# Fitting a minibinder to a type I specificity subunit

A glutamate interrupts a largely hydrophobic helical face on our target, a bacterial type I DNA specificity S subunit. An 84-residue minibinder lays two helices along that face. Nothing here is measured: structures and effects on binding alike are computed predictions.

Target sequence: MEQLLTGKKRLPGFSEEWKILPFKKIAQLTKGSQLNRLDCVSNGIFPVINGGITPSGYTNEANRAAGTITISEGGNSCGYVDYQREKFWCGGHCYSVERPTLFIDFLYQTLKFLQPKIMRLRVGSGLPNIQKKALETLPLYHPIATNEQKAIAAVLTTADEEIAAIESDLSRLRQEKKALMQQLLTGKRRVKVD

Starting binder: MDKSEKFTKALLKVLRMFRKFFREELKRNPPDDEEEEKEFLKDYAKDLSEFIDQFLEKVQNGGFKNYEEALELADRLIKERLRR

Predicted complex (target, then binder):
């Protein structure tokens, strides 16, 4: 799969050149706004995306649109690359990737592939962060043709969906096994008491 | 219309067939614990990646004549994994 993102092996029917550009030439990185835990509400509908792998809370205000790539700016998970499928609040320890010049699904797959290299940009030992300028200079290899970007993204997204589907099946089987064991233990006790 | 679109669609269809075969394996030999679940998922991801790589290599060396050749590659990779 990584060979598609490096251009070492290409899908058939594409012959246009690949290009290298710094990240700042491909998209605008915008840091979010701080929203502390006291401003989160229990019935909020928009996730607050900050420095962690999961939402830090929920709120009734969004400052970013659905379909936005995020890169964690600070904390132990800084450099975490994610894709926000709904409106969200981009927090003070998170970058949103805005106005990309590449097909968004391809850019997401490329940034996910580069996540180890992105995480190596972190500075600091206690509460690490990633400086915007370090991200802006990151070189991104990409096909010039939008149709090649879409084709590569389609293959890699489909592989991700297949993995997620099997992971969901495994989780469901675990829950069924747990429920069956619970029924057997409960029924065994109930019969014995009667 | 586009030869590249037709070929990409065939690849996507074959990728989705892997789920069918691995679901049958899950029915016969369900993992006993979370560590076996992680190993199963890791093996599945590896098999998908190896299929994509071998598919692309075959395209470079002469390509597939038709959709059935891509299905045969997928079937072979699944059988090799199941043999251990």
């Amino acid at each position: 799969m990584e060979q598609l993102l490096t251009g070492k092996k290409r899908l058939p029917g594409f012959s246009e050149e690949w290009k290298i550009l710094p990240f700042k030439k491909i998209a605008q990185l915008t840091k979010g706004s701080q929203l502390n835990r006291l401003d989160c509400v229990s019935n909020g509908i928009f996730p607050v995306i900050n420095g962690g792998i999961t939402p830090s809370g929920y709120t009734n205000e969004a400052n970013r649109a659905a379909g936005t790539i995020t890169i964690s700016e600070g904390g132990n998970s800084c450099g975490y690359v994610d894709y926000q499928r709904e409106k969200f609040w981009c927090g003070g320890h998170c970058y949103s990737v805005e106005r990309p010049t590449l097909f968004i699904d391809f850019l997401y797959q490329t940034l996910k592939f580069l996540q180890p290299k992105i995480m190596r940009l972190r500075v600091g030992s206690g509460l690490p962060n990633i400086q915007k300028k370090a991200l802006e200079t990151l070189p991104l290899y990409h096909p010039i043709a939008t149709n090649e970007q879409k084709a590569i993204a389609a293959v890699l997204t489909t592989a991700d969906e297949e993995i997620a589907a099997i992971e969901s099946d495994l989780s469901r089987l675990r829950q069924e096994k747990k429920a069956l064991m619970q029924q057997l233990l409960t029924g065994k006790r109930r019969v014995k008491v009667d | 219309m586009d030869k590249s679109e037709k070929f990409t669609k065939a690849l996507l269809k074959v990728l989705r067939m892997f789920r069918k075969f691995f679901r049958e394996e899950l029915k016969r030999n369900p993992p006993d614990d979370e560590e076996e679940e992680k190993e199963f998922l890791k093996d599945y991801a590896k098999d998908l990646s190896e299929f994509i790589d071998q598919f692309l290599e075959k395209v470079q060396n002469g390509g597939f004549k038709n959709y059935e050749e891509a299905l045969e590659l997928a079937d072979r990779l699944i059988k090799e994994r199941l043999r251990r």

The glutamate is target E162. Residues belong to the binder unless marked as the target's. Each mutant is made from, and compared with, the best design so far, called the working design.

## Along the target helix

Q: L11 rests on target V155, while E37 meets target L170 and pairs with target R174. Is L11E/E37H a predicted gain, a loss, or neutral for binding?

A: A large predicted loss, with no reliable binding pose. Putting charge against valine and removing a salt bridge may both hurt.

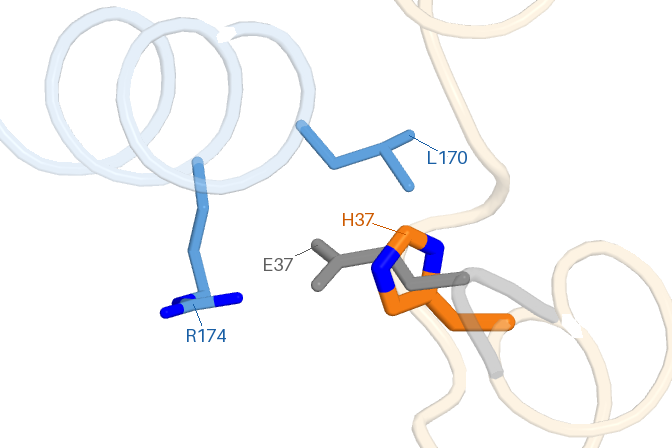
E37H laid onto the earlier pose near target L170 and R174, with the old side chain gray, the new orange and the target blue. Only one of the repeated predictions is pictured each time, with dashes for its possible hydrogen bonds; the text goes by what most predictions agree on, which may be fewer bonds.

Q: S4 contacts target G13 and F14, K27 has no steady partner, and Y44 hydrogen-bonds to target E162. Does predicted binding survive S4G/K27E/Y44F intact?

A: Yes, and it improves in the model, making this the working design. F44 loses the hydrogen bond but stays against target E162, I163 and I166, while G4 and E27 only graze the target. The ring may matter more than its hydroxyl, though no change is tested alone.

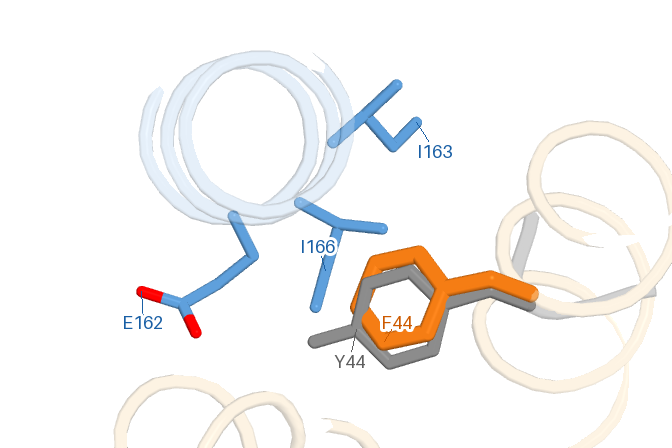
Y44F beside target E162, I163 and I166.

Q: R19 forms a salt bridge with target E162; T8 and E27 make only glancing contacts. What do you predict T8I/R19Y/E27P does to target engagement?

A: Probably weaker engagement. I8 reaches target L11 and A151, and Y19 hydrogen-bonds to target D169. These contacts may not repay the lost salt bridge and a proline's strain on the helix.

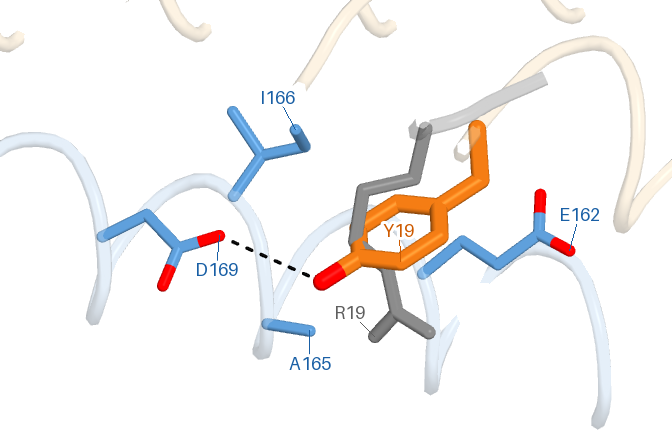
R19Y among target E162, A165, I166 and D169.

Q: L15 lies on target T158, R23 pairs with target D169, and L48 meets target A159 and I163. How would you label L15Y/R23F/L48I: gain, loss, or neutral?

A: A large computed loss, leaving the binder's placement uncertain. Tyrosine may crowd the interface, and phenylalanine cannot replace arginine's charge.

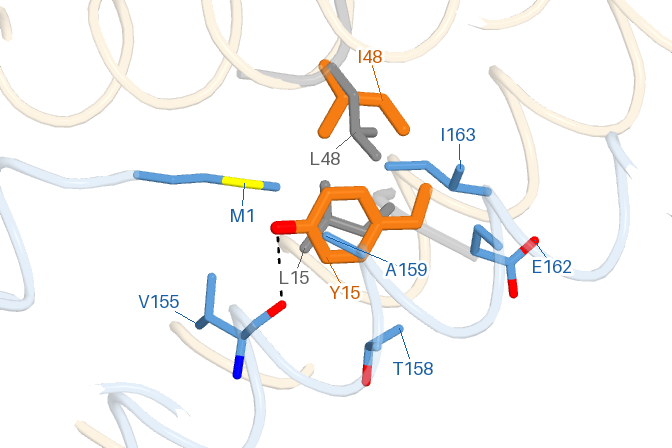
L15Y and L48I near target T158, A159 and I163.

Q: G4 skims target P12 and G13, E27 skims target R172 and L173, and E37 pairs with target R174. Does modelled binding survive G4W/E27D/E37L intact?

A: No, it is predicted to weaken greatly, and no dependable pose emerges. Position 37 again loses its charge, and tryptophan may be too bulky beside the target loop.

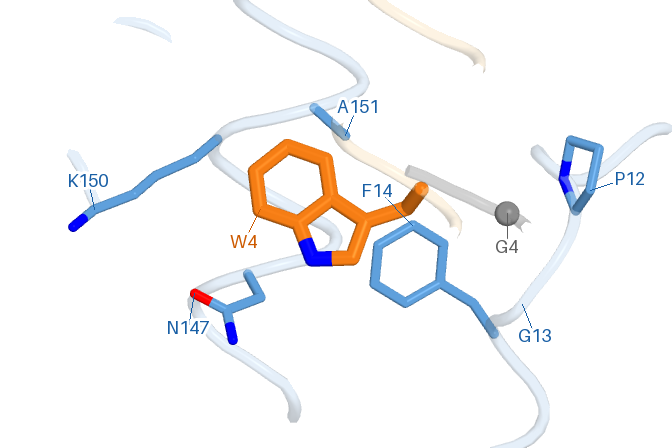
G4W near target P12, G13 and F14.

Q: L15 contacts target T158, while R19 and E57 form salt bridges with target E162 and K9, respectively. What consequence do you expect from L15R/R19Y/E57R?

A: Probably far weaker engagement, without a settled pose. Neither salt bridge can persist, and arginine at 15 plausibly brings too much length and charge.

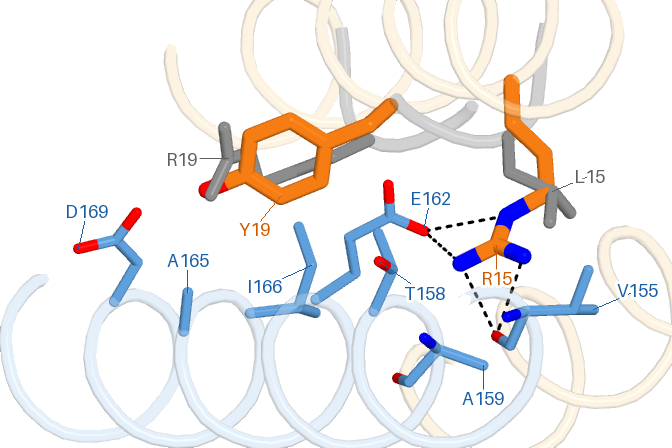
R19Y and L15R near target T158, E162 and D169.

## The central patch and its flanks

Q: F40 covers target I166 and L170, and D53 hydrogen-bonds to the backbone of target M1. Is F40L/D53T a gain, a loss, or neutral?

A: About neutral in the prediction, so the working design stays. L40 keeps only target L170, and T53 loses the hydrogen bond. A new salt bridge from R19 to target D169 may help compensate.

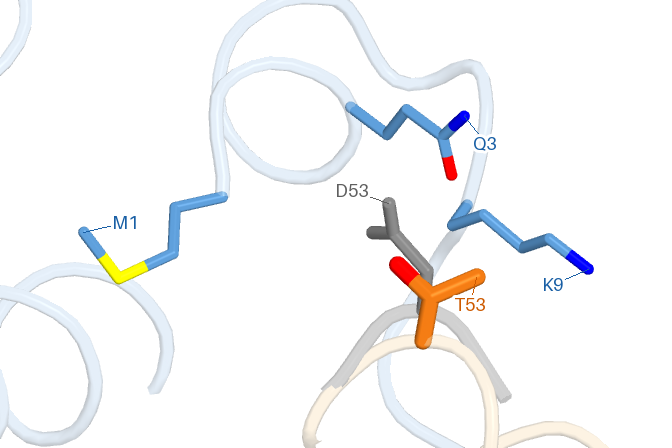
D53T beside target M1, Q3 and K9.

Q: L15 sits against target T158, R23 pairs with target D169, and Q60 brushes target K8 and K9. Does predicted binding survive L15Q/R23K/Q60D intact?

A: Yes, and the prediction improves, so all three changes carry forward. Q15 hydrogen-bonds to the backbone of target V155 and A159, K23 keeps the salt bridge, and D60 stays peripheral. Slender, uncharged glutamine may fit where tyrosine and arginine seemingly do not, though its contribution is not isolated.

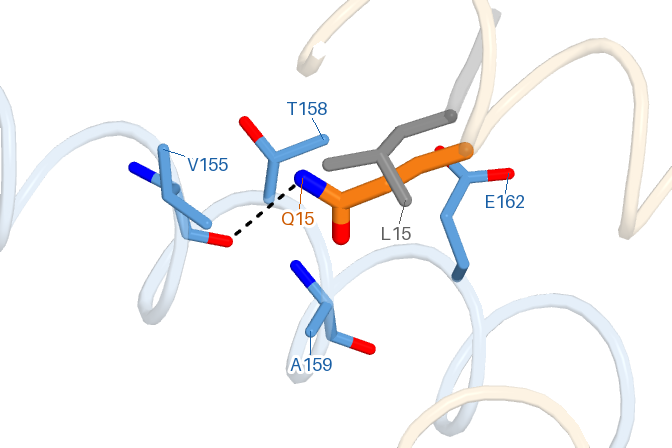
L15Q among target V155, T158, A159 and E162.

Q: L26 leans on target L170 and L173, while P30 and E34 lightly touch target L173 and R174, respectively. What should L26Q/P30A/E34Q do to engagement?

A: Probably weaken it greatly; the model finds no trustworthy pose. Glutamine likely suits those two leucines poorly, and losing proline may loosen the binder's loop.

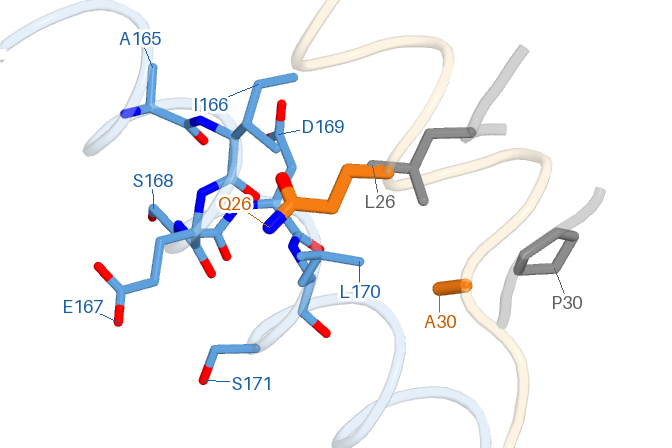
L26Q and P30A laid onto the earlier pose near target I166, D169 and L170.

Q: L12 nestles against target A154, V155 and T158, and E57 now only grazes target K9. Would you call L12A/E57I a gain, a loss, or neutral?

A: A predicted loss. A12 scarcely reaches target T158, and I57 adds no firm contact. Alanine appears too short to cover leucine's patch.

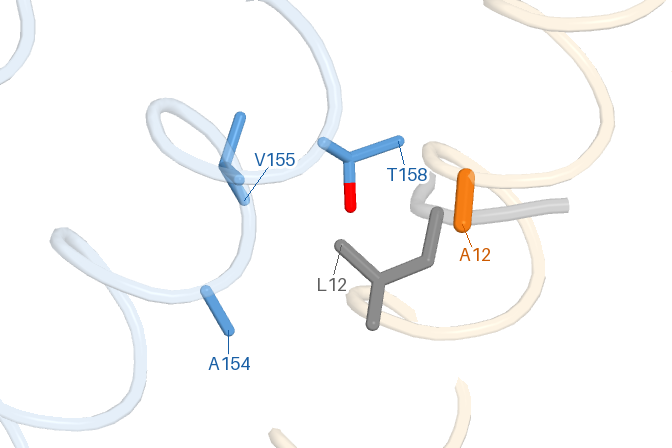
L12A facing target A154, V155 and T158.

Q: T8 touches target A151, F40 spans target I166 and L170, and L48 meets target A159. Does computed binding survive T8V/F40M/L48P intact?

A: No, predicted binding falls sharply and the pose becomes uncertain. Proline inside the second helix is the likeliest culprit, since it cannot donate a backbone hydrogen bond.

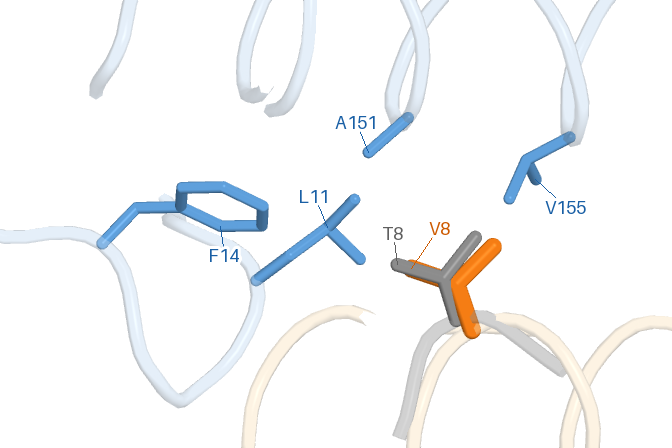
T8V near target L11, F14, A151 and V155.

## The hydrophobic stripe and its charged borders

Q: F22 brushes target I166, E37 pairs with target R174, and L41 contacts target I163, I166 and E167. What is your forecast for engagement after F22A/E37D/L41I?

A: Probably weaker engagement. A22 contacts target I166 and D37 keeps the salt bridge, but I41 trades both target isoleucines for target L170. That shift, with Q15 losing its hydrogen bond to target A159, suggests a poorer central fit.

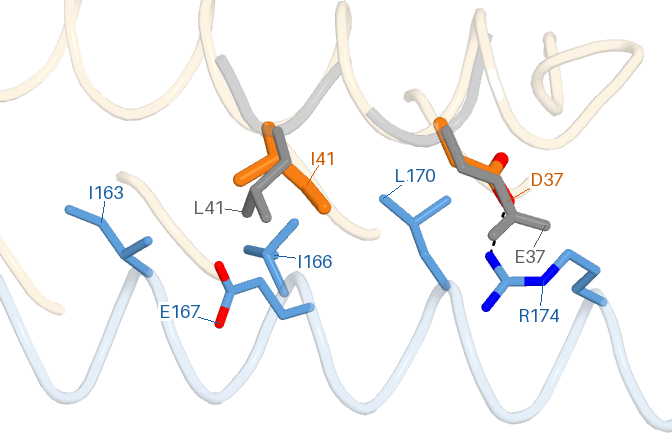
L41I and E37D near target I163, I166, L170 and R174.

Q: L11 rests on target V155, and R19 pairs with target E162 while lying across target A165 and I166. Is L11F/R19K a gain, a loss, or neutral?

A: A modelled loss. F11 adds contact with target L11, but K19 forms no salt bridge and Q15 loses its bond to target A159. Lysine may lack arginine's reach, or the larger ring may disturb its neighbours.

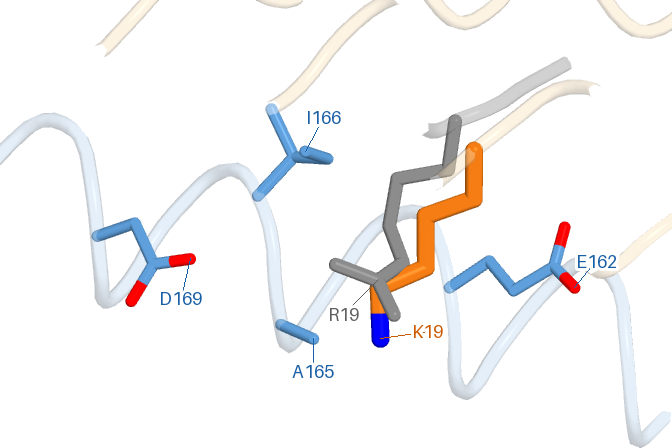
R19K beside target E162, A165, I166 and D169.

Q: L12 covers target A154, V155 and T158, L48 meets target A159, and L56 touches target L4. Does predicted binding survive L12A/L48E/L56P intact?

A: No, it is expected to weaken severely, with no credible pose. A shortened side chain, a charge in a nonpolar contact and a proline within a helix could each contribute.

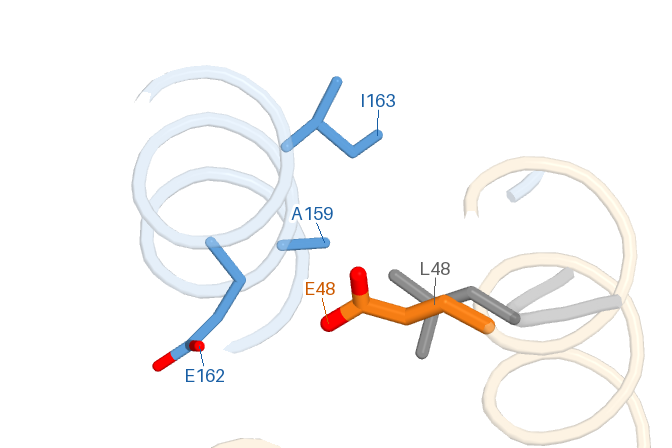
L48E near target A159, E162 and I163.

Q: L26 lies against target L170 and L173, and L56 against target L4. What do you predict L26I/L56I does to engagement?

A: Probably stronger engagement, and this becomes the working design. I26 retains both target leucines, while I56 reaches target L4, K9 and L11. Isoleucine's different branching may improve the fit while keeping both sites hydrophobic.

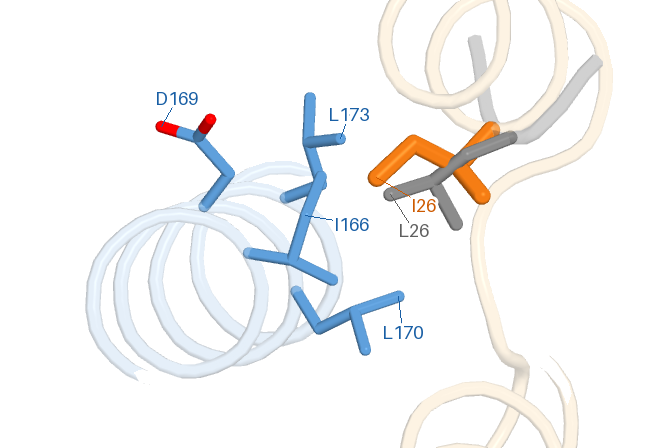
L26I among target I166, D169, L170 and L173.

## The whole interface

The best design carries S4G/L15Q/R23K/L26I/K27E/Y44F/L56I/Q60D and is predicted to bind far better than the start.

Final binder: MDKGEKFTKALLKVQRMFRKFFKEEIERNPPDDEEEEKEFLKDFAKDLSEFIDQFIEKVDNGGFKNYEEALELADRLIKERLRR

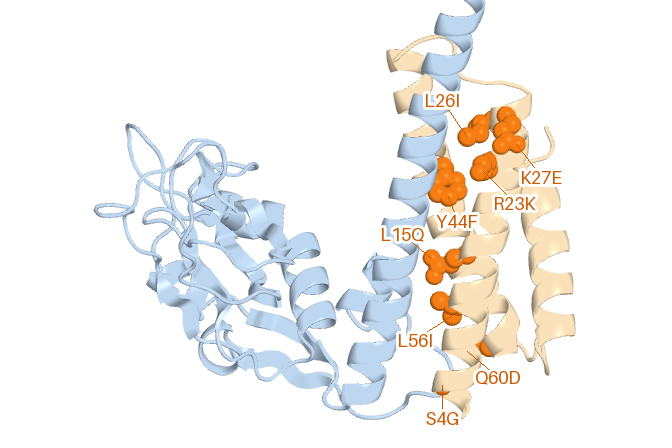
The final complex, with the target pale blue, the binder pale orange and side chains differing from the start as orange spheres.

The predictions favor hydrophobic side chains along the target helix: leucines at 11 and 12 by target V155, F44 with leucines at 41 and 48 across the centre, and isoleucine at 26 by target L170 and L173. Isoleucine at 56 covers the target's N-terminal region.

They also favor well-placed polar partners: glutamine at 15 for the target backbone, arginine at 19 for target E162, a positive charge at 23 for target D169, and glutamate at 37 for target R174.

They disfavor prolines within the helices, acidic residues at 11 or 48, bulk at 15, a short side chain at 12 and a polar one at 26. Because every mutant combines changes, each preference remains an inference.